Sequence changes in a nanobody designed against a Zavarzinia monooxygenase

The target is a monooxygenase from Zavarzinia, and the sequence used may represent only one domain of the protein. Its binding site comprises helical residues E80 and P81, strand residues V19, R21, Y50, R52, A84, S85, F86, A87, I90 and A92, and loop residues K47, A49 and L83, so residues are numbered against the following sequences.

Target sequence: MSEAATRHEGPSNNMVGPVLRAGELADVIVEAIRRDNPDDDVNVIDKRAYLRVQVDGECVVRRATVEELLRRPFLMQEIEPILASFAGQIEATERYIRFFLDNRR

Starting nanobody sequence: EVQLVESGGGLVQPGGSLRLSCVGSGRNFSSYTVGWYRQAPGQEPEFLARIYDENYTMYADSVKGRFTISRDLAKSTVYLQMDYLKPEDTAVYYCNAFDQRTEDEAWGQGTQVTVSS

Folding the sequences together gives this model.
């Protein structure tokens, strides 16, 4: 089985999560993801300009966690400029963004 | 690799409309996340809108309700419909594509939009 086919978000894995344009906010979002998905292995692939975050099956990031890390009010919409792509389905609300497998729509 | 060409800019009066086009020259434009940014002289670039796979869209608050992003895969084109234009919308508008397969990024060279009476 070729490993090359699965590196492009192929169906051979259940990884979901955002691709974030690198910068201070992206680093905070990654840390928030680690805190908000505490029972999961959070894999972060650093492509210099972008960070690809991978979590098995479901990845959530909550406004409250980001606000705690930033020590200031945060709107989930502030993620939009840096959200270059994502794997899975997306559910975005004022309180969180959730990435999950297609079959859980 | 993909090359992007913006068009549709120009001079328009306040309250007017323009439709910008971003045409991709590449084999698989359907795998791209495409967004629009603008930059006025002496300012940082500003995110405006992005269209993802399956036509999920995001908009900056500053343009929500006035700008609409859409995609025509048959023409390898992404559009930005801009309504109710204001002098503050004057800028060079750029499209940006992120290839979900290769994780490569491309930028167009920009198209000028000027809103003035």
């Amino acid at each position: 089985m070729s490993e090359a086919a699965t590196r492009h978000e192929g169906p051979s894995n259940n990884m979901v999560g955002p691709v974030l344009r690198a910068g201070e906010l992206a680093d905070v979002i990654v840390e928030a993801i680690r805190r908000d998905n505490p029972d999961d292995d959070v894999n972060v692939i650093d492509k210099r300009a972008y960070l690809r975050v991978q979590v098995d099956g479901e990845c959530v990031v909550r406004r409250a966690t980001v606000e705690e890390l930033l020590r200031r009010p945060f709107l989930m919409q502030e993620i939009e400029p840096i959200l270059a792509s994502f794997a899975g389905q997306i559910e975005a609300t004022e309180r969180y963004i959730r990435f999950f497998l297609d079959n859980r729509r | 690799e993909v090359q992007l060409v913006e068009s549709g800019g120009g001079l328009v009066q306040p309250g007017g409309s323009l439709r910008l086009s971003c045409v991709g020259s590449g084999r698989n434009f359907s795998s791209y996340t495409v967004g629009w940014y603008r930059q006025a002289p002496g300012q940082e670039p500003e995110f405006l809108a992005r269209i993802y796979d399956e036509n999920y869209t995001m908009y900056a608050d500053s343009v929500k309700g006035r700008f609409t992003i859409s995609r025509d895969l048959a023409k390898s084109t992404v559009y930005l419909q801009m309504d109710y234009l204001k002098p503050e919308d004057t800028a060079v508008y750029y499209c940006n594509a992120f290839d979900q397969r290769t994780e490569d990024e491309a930028w167009g060279q920009g198209t000028q939009v000027t809103v003035s009476s």

Numbering is sequential along each chain and follows no antibody scheme. All structures, and all gains, losses and neutral effects reported here, are computational estimates rather than measurements. Each variant is compared with the parent sequence, meaning the best design up to that point.

In the starting complex, framework F47 of the binder rests on target E80 and P81. In CDR2, binder R50 and Y52 hydrogen-bond to the target backbone, while Y52, Y56 and M58 together cover target E80, L83, S85, F86 and I90. In CDR3, F98 lies against target V19, Y50, A84 and S85, and E103 and E105 form salt bridges with basic target residues.

The first variant makes the changes Q100→I/R101→D in CDR3, and the predicted outcome for binding is an improvement. Binder Q100 only grazes target R52 and S85, whereas isoleucine packs against V19, R52, S85, F86 and A87 and forms a backbone hydrogen bond with R52. Neither residue at binder position 101 has a steady contact. A branched hydrocarbon plausibly suits this largely nonpolar patch, although the two changes are not tested separately. Both are carried forward.

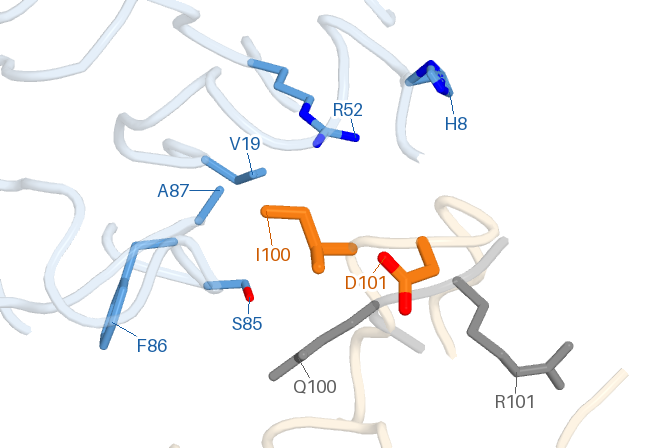
Q100→I/R101→D near target V19, R52, F86 and A87, with old side chains in gray, new ones in orange and target residues in blue. The close-ups each come from a single predicted structure, whose polar contacts are dashed; the text follows the consensus of the predictions, so the two can differ.

With M58→Y in CDR2, the modelled complex seems much more loosely bound. Methionine touches target E80 and L83; tyrosine keeps only E80, and the binder shifts on the target. The rigid ring may be too bulky for a space that a flexible chain can occupy. M58 stays.

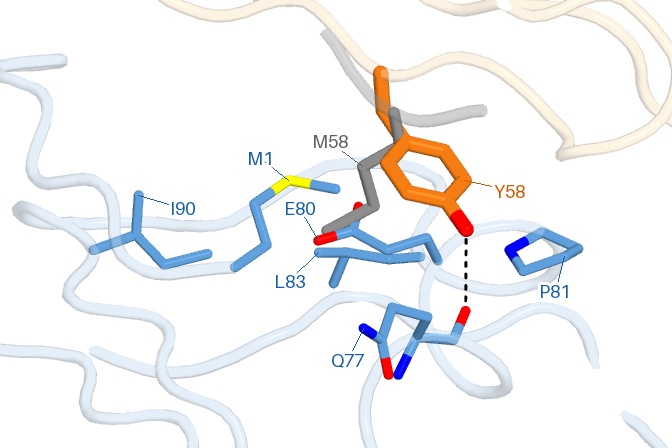
M58→Y beside target E80, P81 and L83.

Carrying Y52→W in CDR2, the binder is predicted to bind far worse than the parent sequence. Tryptophan still lies on target L83, S85 and F86, but the hydrogen bond to the L83 backbone disappears. This suggests that an aromatic surface is not enough without the tyrosine hydroxyl, and Y52 is retained.

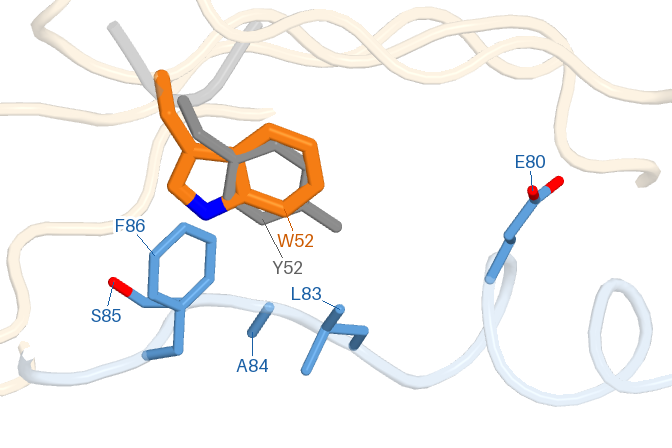
Y52→W with target L83, S85 and F86.

For E54→P/F98→Y, computed binding is improved. Position 54 in CDR2 has no steady contact as either residue, and tyrosine at 98 covers the same target residues as phenylalanine: V19, Y50, A84 and S85. The contacts therefore do not explain the gain. Proline may stiffen the loop, but neither change can be credited individually. Both enter the parent sequence.

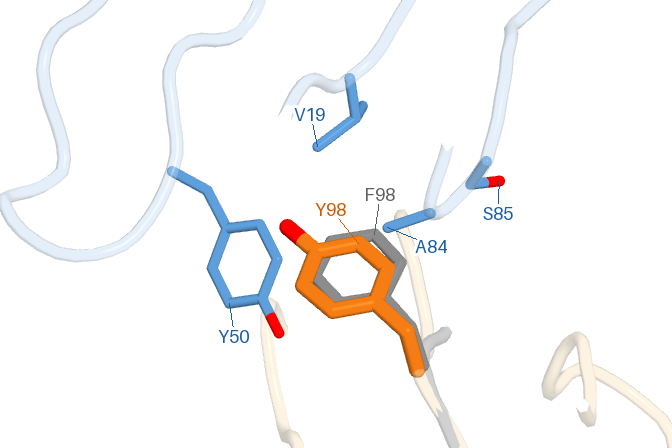
F98→Y against target V19, Y50, A84 and S85.

The changes Y56→M/Y98→M lead to a large predicted decline in binding. Methionine at binder position 56 preserves the contacts with target F86 and I90, while at 98 it keeps Y50 and A84 but loses V19 and S85. A thin chain probably covers less of this surface than a flat ring, though either replacement could contribute. Both tyrosines remain.

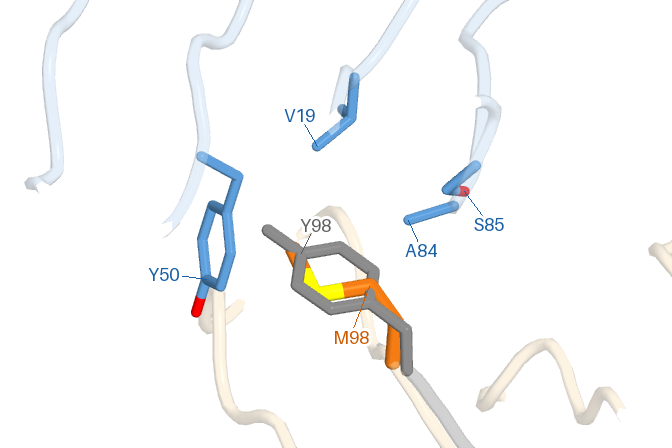
Y98→M among target V19, Y50, A84 and S85.

With S31→G/Y52→R, the complex is expected to be far more loosely bound, and no reliable binding orientation emerges. In the parent sequence, S31 of CDR1 only brushes target R7 and H8, whereas binder Y52 both packs and hydrogen-bonds at L83. Losing the tyrosine is the likelier cause, although glycine may also loosen CDR1. The variant is discarded.

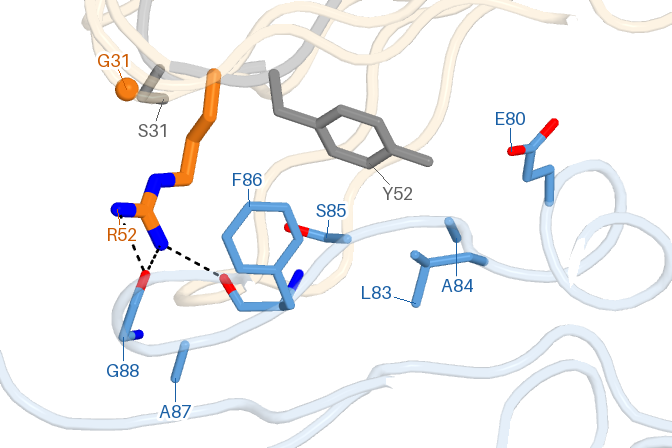
S31→G/Y52→R, shown with target L83, A84, S85 and F86.

Carrying D53→S/E105→Q, the binder is predicted to bind much like the parent sequence. Serine gives up a marginal CDR2 contact with target R7. Glutamine at 105 still packs on target Y50 but loses the hydrogen bond to it and the salt bridge with R21. These polar interactions apparently add little overall, perhaps because water competes for the same groups. Neither change is adopted.

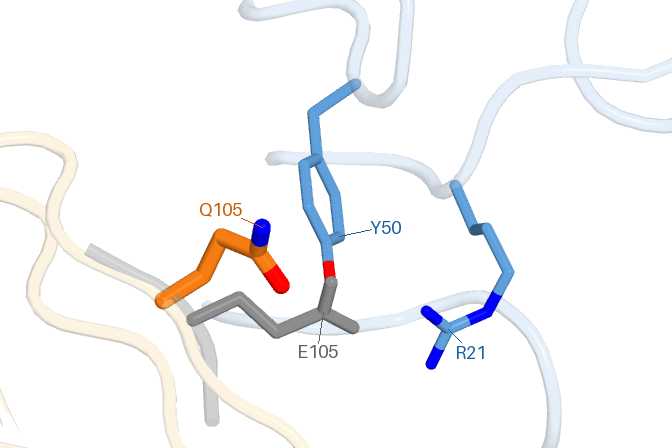
E105→Q next to target R21 and Y50.

Predicted binding holds about steady for M58→V. Valine keeps the contact with target E80 and loses L83, as tyrosine does at this position. The L83 contact thus appears dispensable, which points to bulk as the more likely problem with tyrosine. The parent sequence keeps methionine.

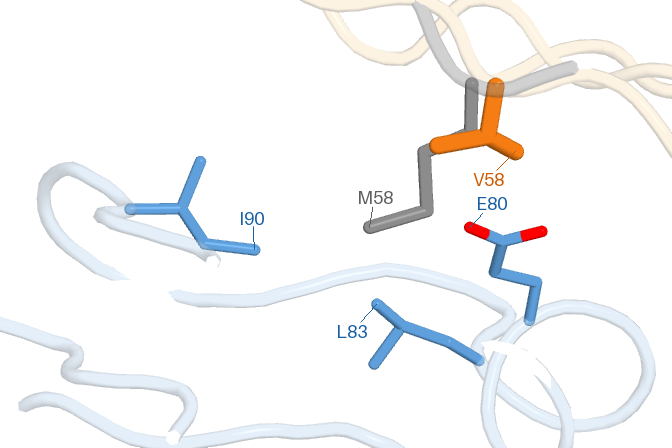
M58→V beside target E80, L83 and I90.

The single change P54→W produces a steep decline in computed binding. Binder P54 has no steady target contact, yet the tryptophan variant cannot be placed on the target with confidence. Lost contacts offer no explanation; the large ring may crowd the target or alter the shape of CDR2. Proline is kept.

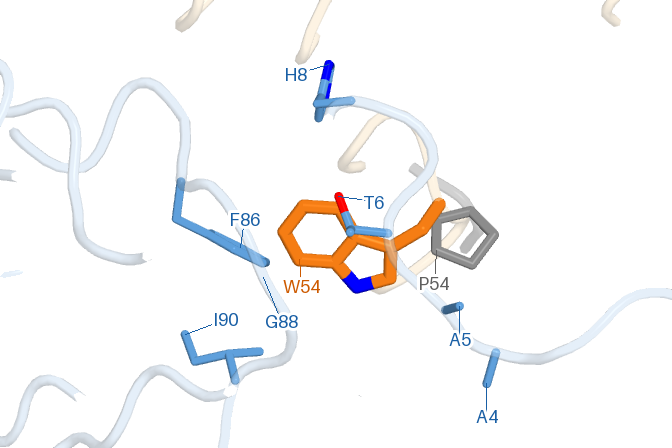
P54→W laid onto the earlier design's pose, with target T6, H8, F86 and I90.

With Y52→T/D53→E, the modelled complex seems far more loosely bound and has no dependable arrangement. Binder D53 scarcely meets target R7, while Y52 spans L83, S85 and F86. Threonine has a hydroxyl but is probably too short to reproduce the tyrosine's hydrogen bond or its packing. The effect of E53 is not isolated, and both changes are dropped.

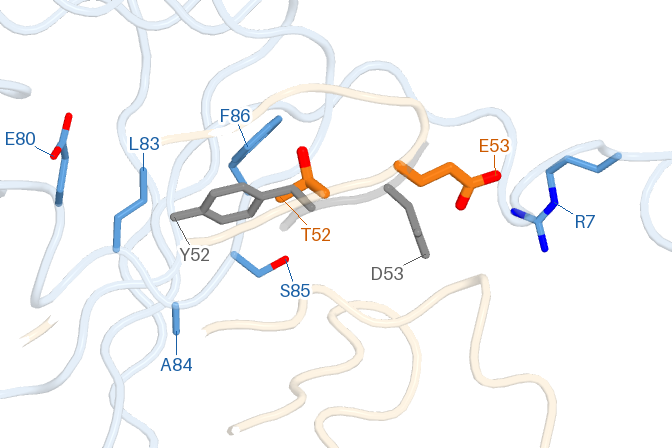
Y52→T/D53→E with target R7, L83, S85 and F86.

Carrying T33→I in CDR1, the binder is expected to bind far worse than the parent sequence. Threonine hydrogen-bonds to the backbone of target A84 and packs on S85; isoleucine, larger and lacking a hydroxyl, makes only glancing contact with either. Binder Y98 also loses A84, and binder R50 gains bonds to the E80 and L83 backbone without rescuing the variant. A small polar side chain seems to suit this spot, and T33 stays.

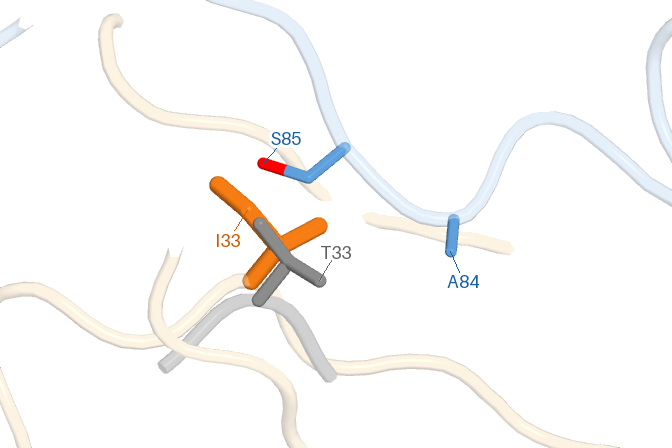
T33→I at target A84 and S85.

For Y98→H/D101→S, predicted binding is worsened. Histidine holds target Y50 and A84 but loses V19 and S85. Serine removes a negative charge that lies close to target E9, which ought to be favorable, so the smaller, more polar ring at 98 is the more probable cause. The parent sequence is unchanged.

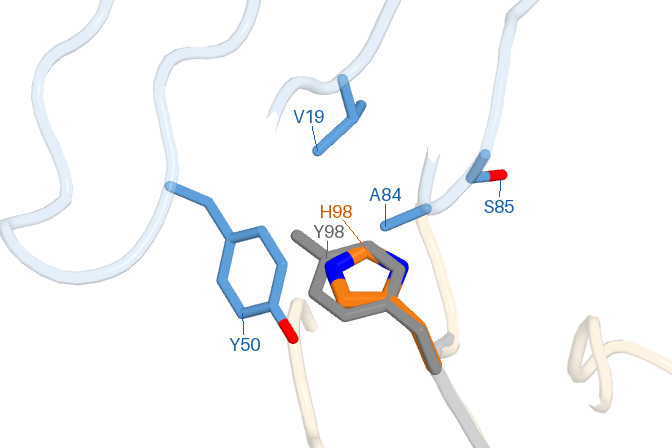
Y98→H against target V19, Y50, A84 and S85.

The change E105→Y in CDR3 yields a predicted improvement in binding. The salt bridge with target R21 and the hydrogen bond to target Y50 give way to packing on A49 and Y50. Elsewhere in the binder, framework Y37 gains contact with target P81, and N96 forms a hydrogen bond to target Y50. Together with the neutral glutamine variant, this suggests that aromatic coverage is worth more here than charge pairing. Y105 is carried forward.

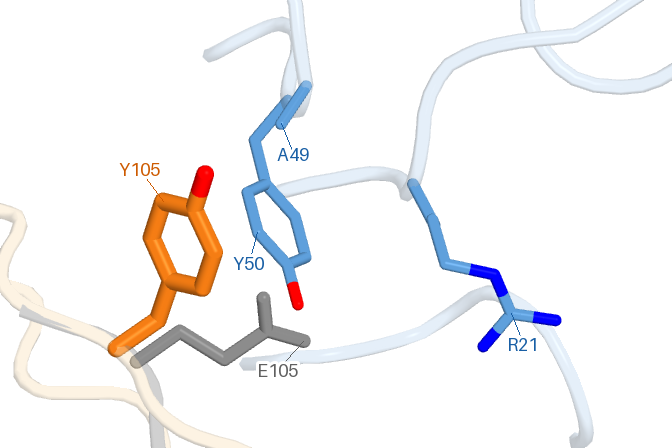
E105→Y with target R21, A49 and Y50.

With M58→L/Y98→W, the complex is predicted to be much more loosely bound, and its geometry is uncertain. The changes replace the binder's methionine at target E80 and L83 and its tyrosine at V19, Y50, A84 and S85. Since valine is tolerated at 58, an oversized ring at 98 is a reasonable suspect, but leucine is not tested alone. Neither is retained.

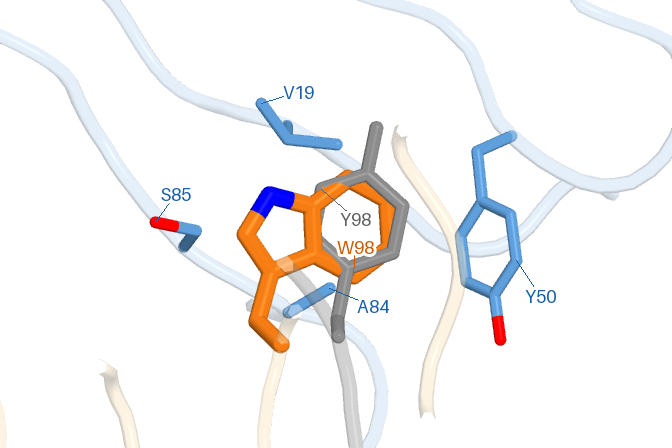
Y98→W among target V19, Y50, A84 and S85.

Carrying Y52→W/I100→V, the binder is computed to bind far worse than the parent sequence. Tryptophan again lacks the bond to the target L83 backbone, and here also loses S85. Valine retains the backbone hydrogen bond with target R52 but none of the isoleucine's packing. Binder T33 and R50 move their bonds from target A84 to nearby residues, and Y37 loses its bond to R21. Y52→W is strongly unfavorable by itself, so the cost of valine remains uncertain. The variant is set aside.

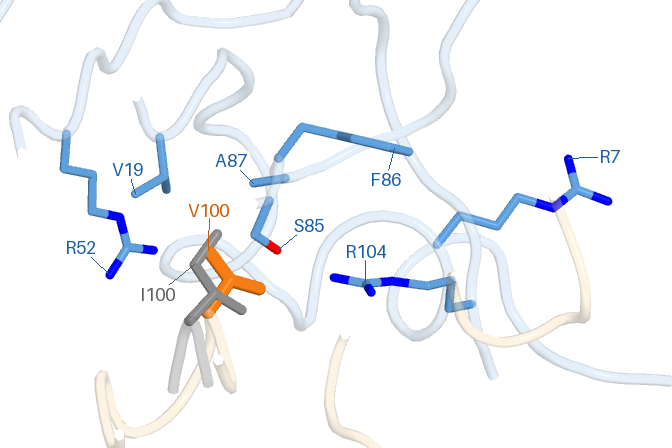
I100→V near target V19, R52, F86 and A87.

For R50→P/Y59→F in CDR2, predicted binding is sharply worsened, with no trustworthy placement of the binder. In the parent sequence, binder R50 packs on target A84 and hydrogen-bonds to its backbone, while Y59 hardly reaches E80. Proline cannot donate that bond and may distort the binder's own backbone, making it the more plausible cause. Both original residues stay.

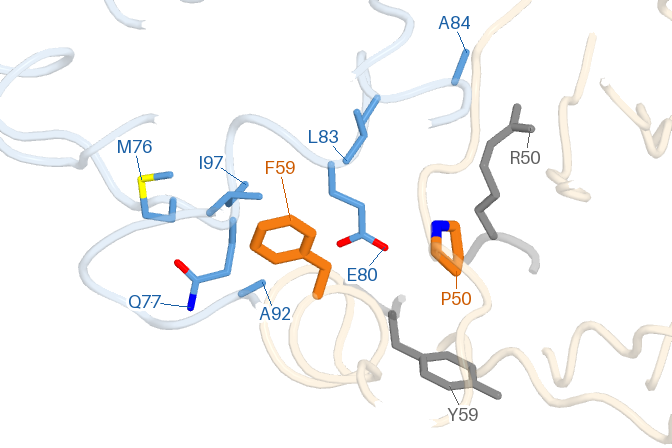
R50→P/Y59→F with target E80, L83 and A84.

The changes T33→V/D101→S bring a large decline in expected binding. Valine is close to threonine in shape and still touches target S85, but it cannot bond to the A84 backbone. Binder R50 also trades its bond to A84 for bonds to E80, P81 and L83, and Y37 loses its packing on P81. Position 101 has no steady contact before or after, so this result, like that for isoleucine, implicates the T33 hydroxyl. The changes are not kept.

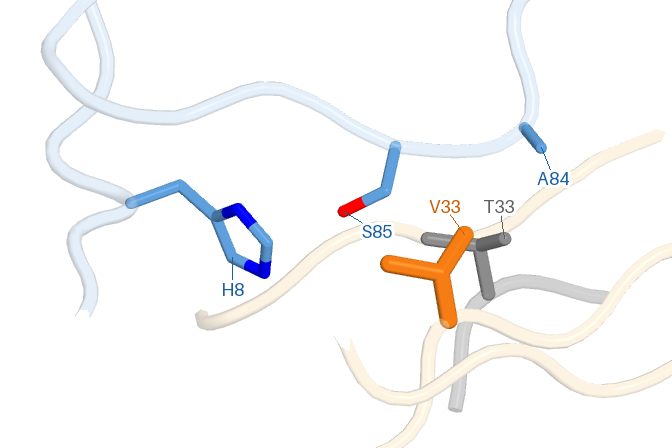
T33→V at target A84 and S85.

With Y98→T, the modelled complex seems far more loosely bound. Of the patch formed by target V19, Y50, A84 and S85, threonine retains only a faint touch on A84. Binder Y37 loses its bond to target R21 and its packing on P81, and binder R50 again moves its bonding from A84 toward E80, P81 and L83. The ring at 98 appears both to fill this patch and to keep neighboring contacts aligned. Y98 remains.

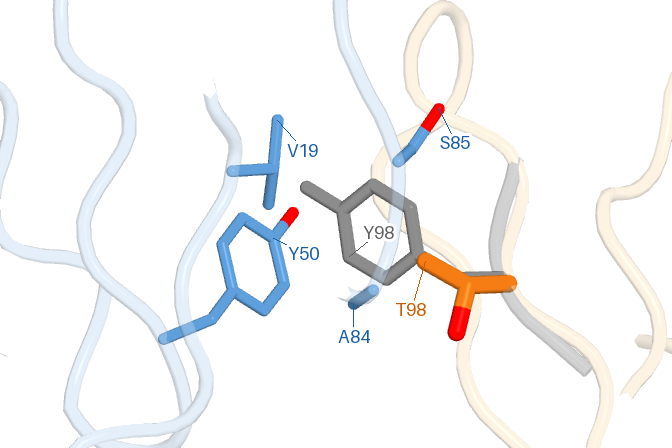
Y98→T against target V19, Y50, A84 and S85.

Carrying Y52→V/Y56→Q, the binder is predicted to bind much worse than the parent sequence. Valine touches only target F86 and forms no bond to L83. Glutamine packs on F86 and Q89 and bonds to the G88 and I90 backbone, but gives up packing on I90. Binder T33 and R50 shift their bonds away from target A84, and Y37 loses its bond to P81. The new polar contacts apparently fail to compensate, though the separate effect of Q56 is unknown. The variant is rejected.

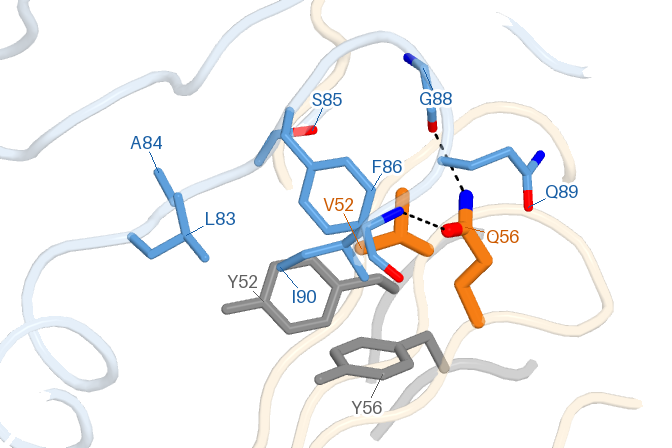
Y52→V/Y56→Q with target L83, F86, G88 and I90.

The best design overall carries E54→P/F98→Y/Q100→I/R101→D/E105→Y. It has a confidently modelled interface and is predicted to bind far better than the starting nanobody.

Final nanobody sequence: EVQLVESGGGLVQPGGSLRLSCVGSGRNFSSYTVGWYRQAPGQEPEFLARIYDPNYTMYADSVKGRFTISRDLAKSTVYLQMDYLKPEDTAVYYCNAYDIDTEDYAWGQGTQVTVSS

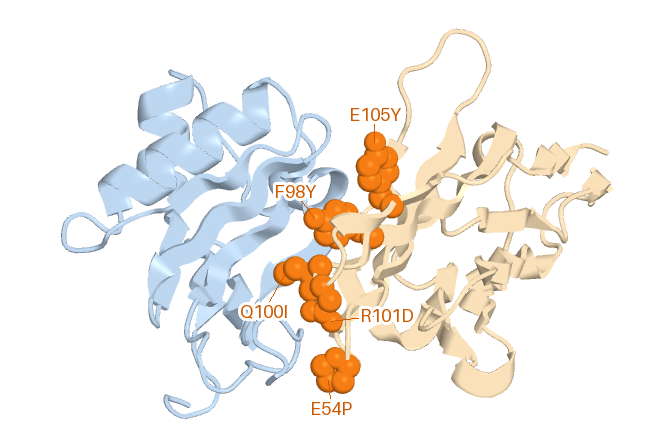
The whole final complex, with the target in pale blue, the binder in pale orange and side chains that differ from the start as orange spheres.

For this target, the predictions favor precise hydrogen bonds to the backbone at L83 and A84, supplied by binder Y52, T33 and R50. Around these they favor well-fitted packing: a six-membered aromatic ring at binder position 98 over target V19, Y50, A84 and S85, isoleucine at 100 over V19, R52, F86 and A87, and tyrosine rather than glutamate at 105 over A49 and Y50. Binder Y37, F47, Y56, N96 and E103, the last paired with target K47, complete the interface, although none is varied alone. Position 58 accepts methionine or valine.

The predictions disfavor replacing binder Y52, removing the hydroxyl at 33, or placing a smaller side chain at 98. They also disfavor tyrosine at 58 and tryptophan at 54 and, on evidence from paired changes only, proline at 50 and tryptophan at 98. Additional hydrogen bonds elsewhere do not make up for these changes in the variants examined.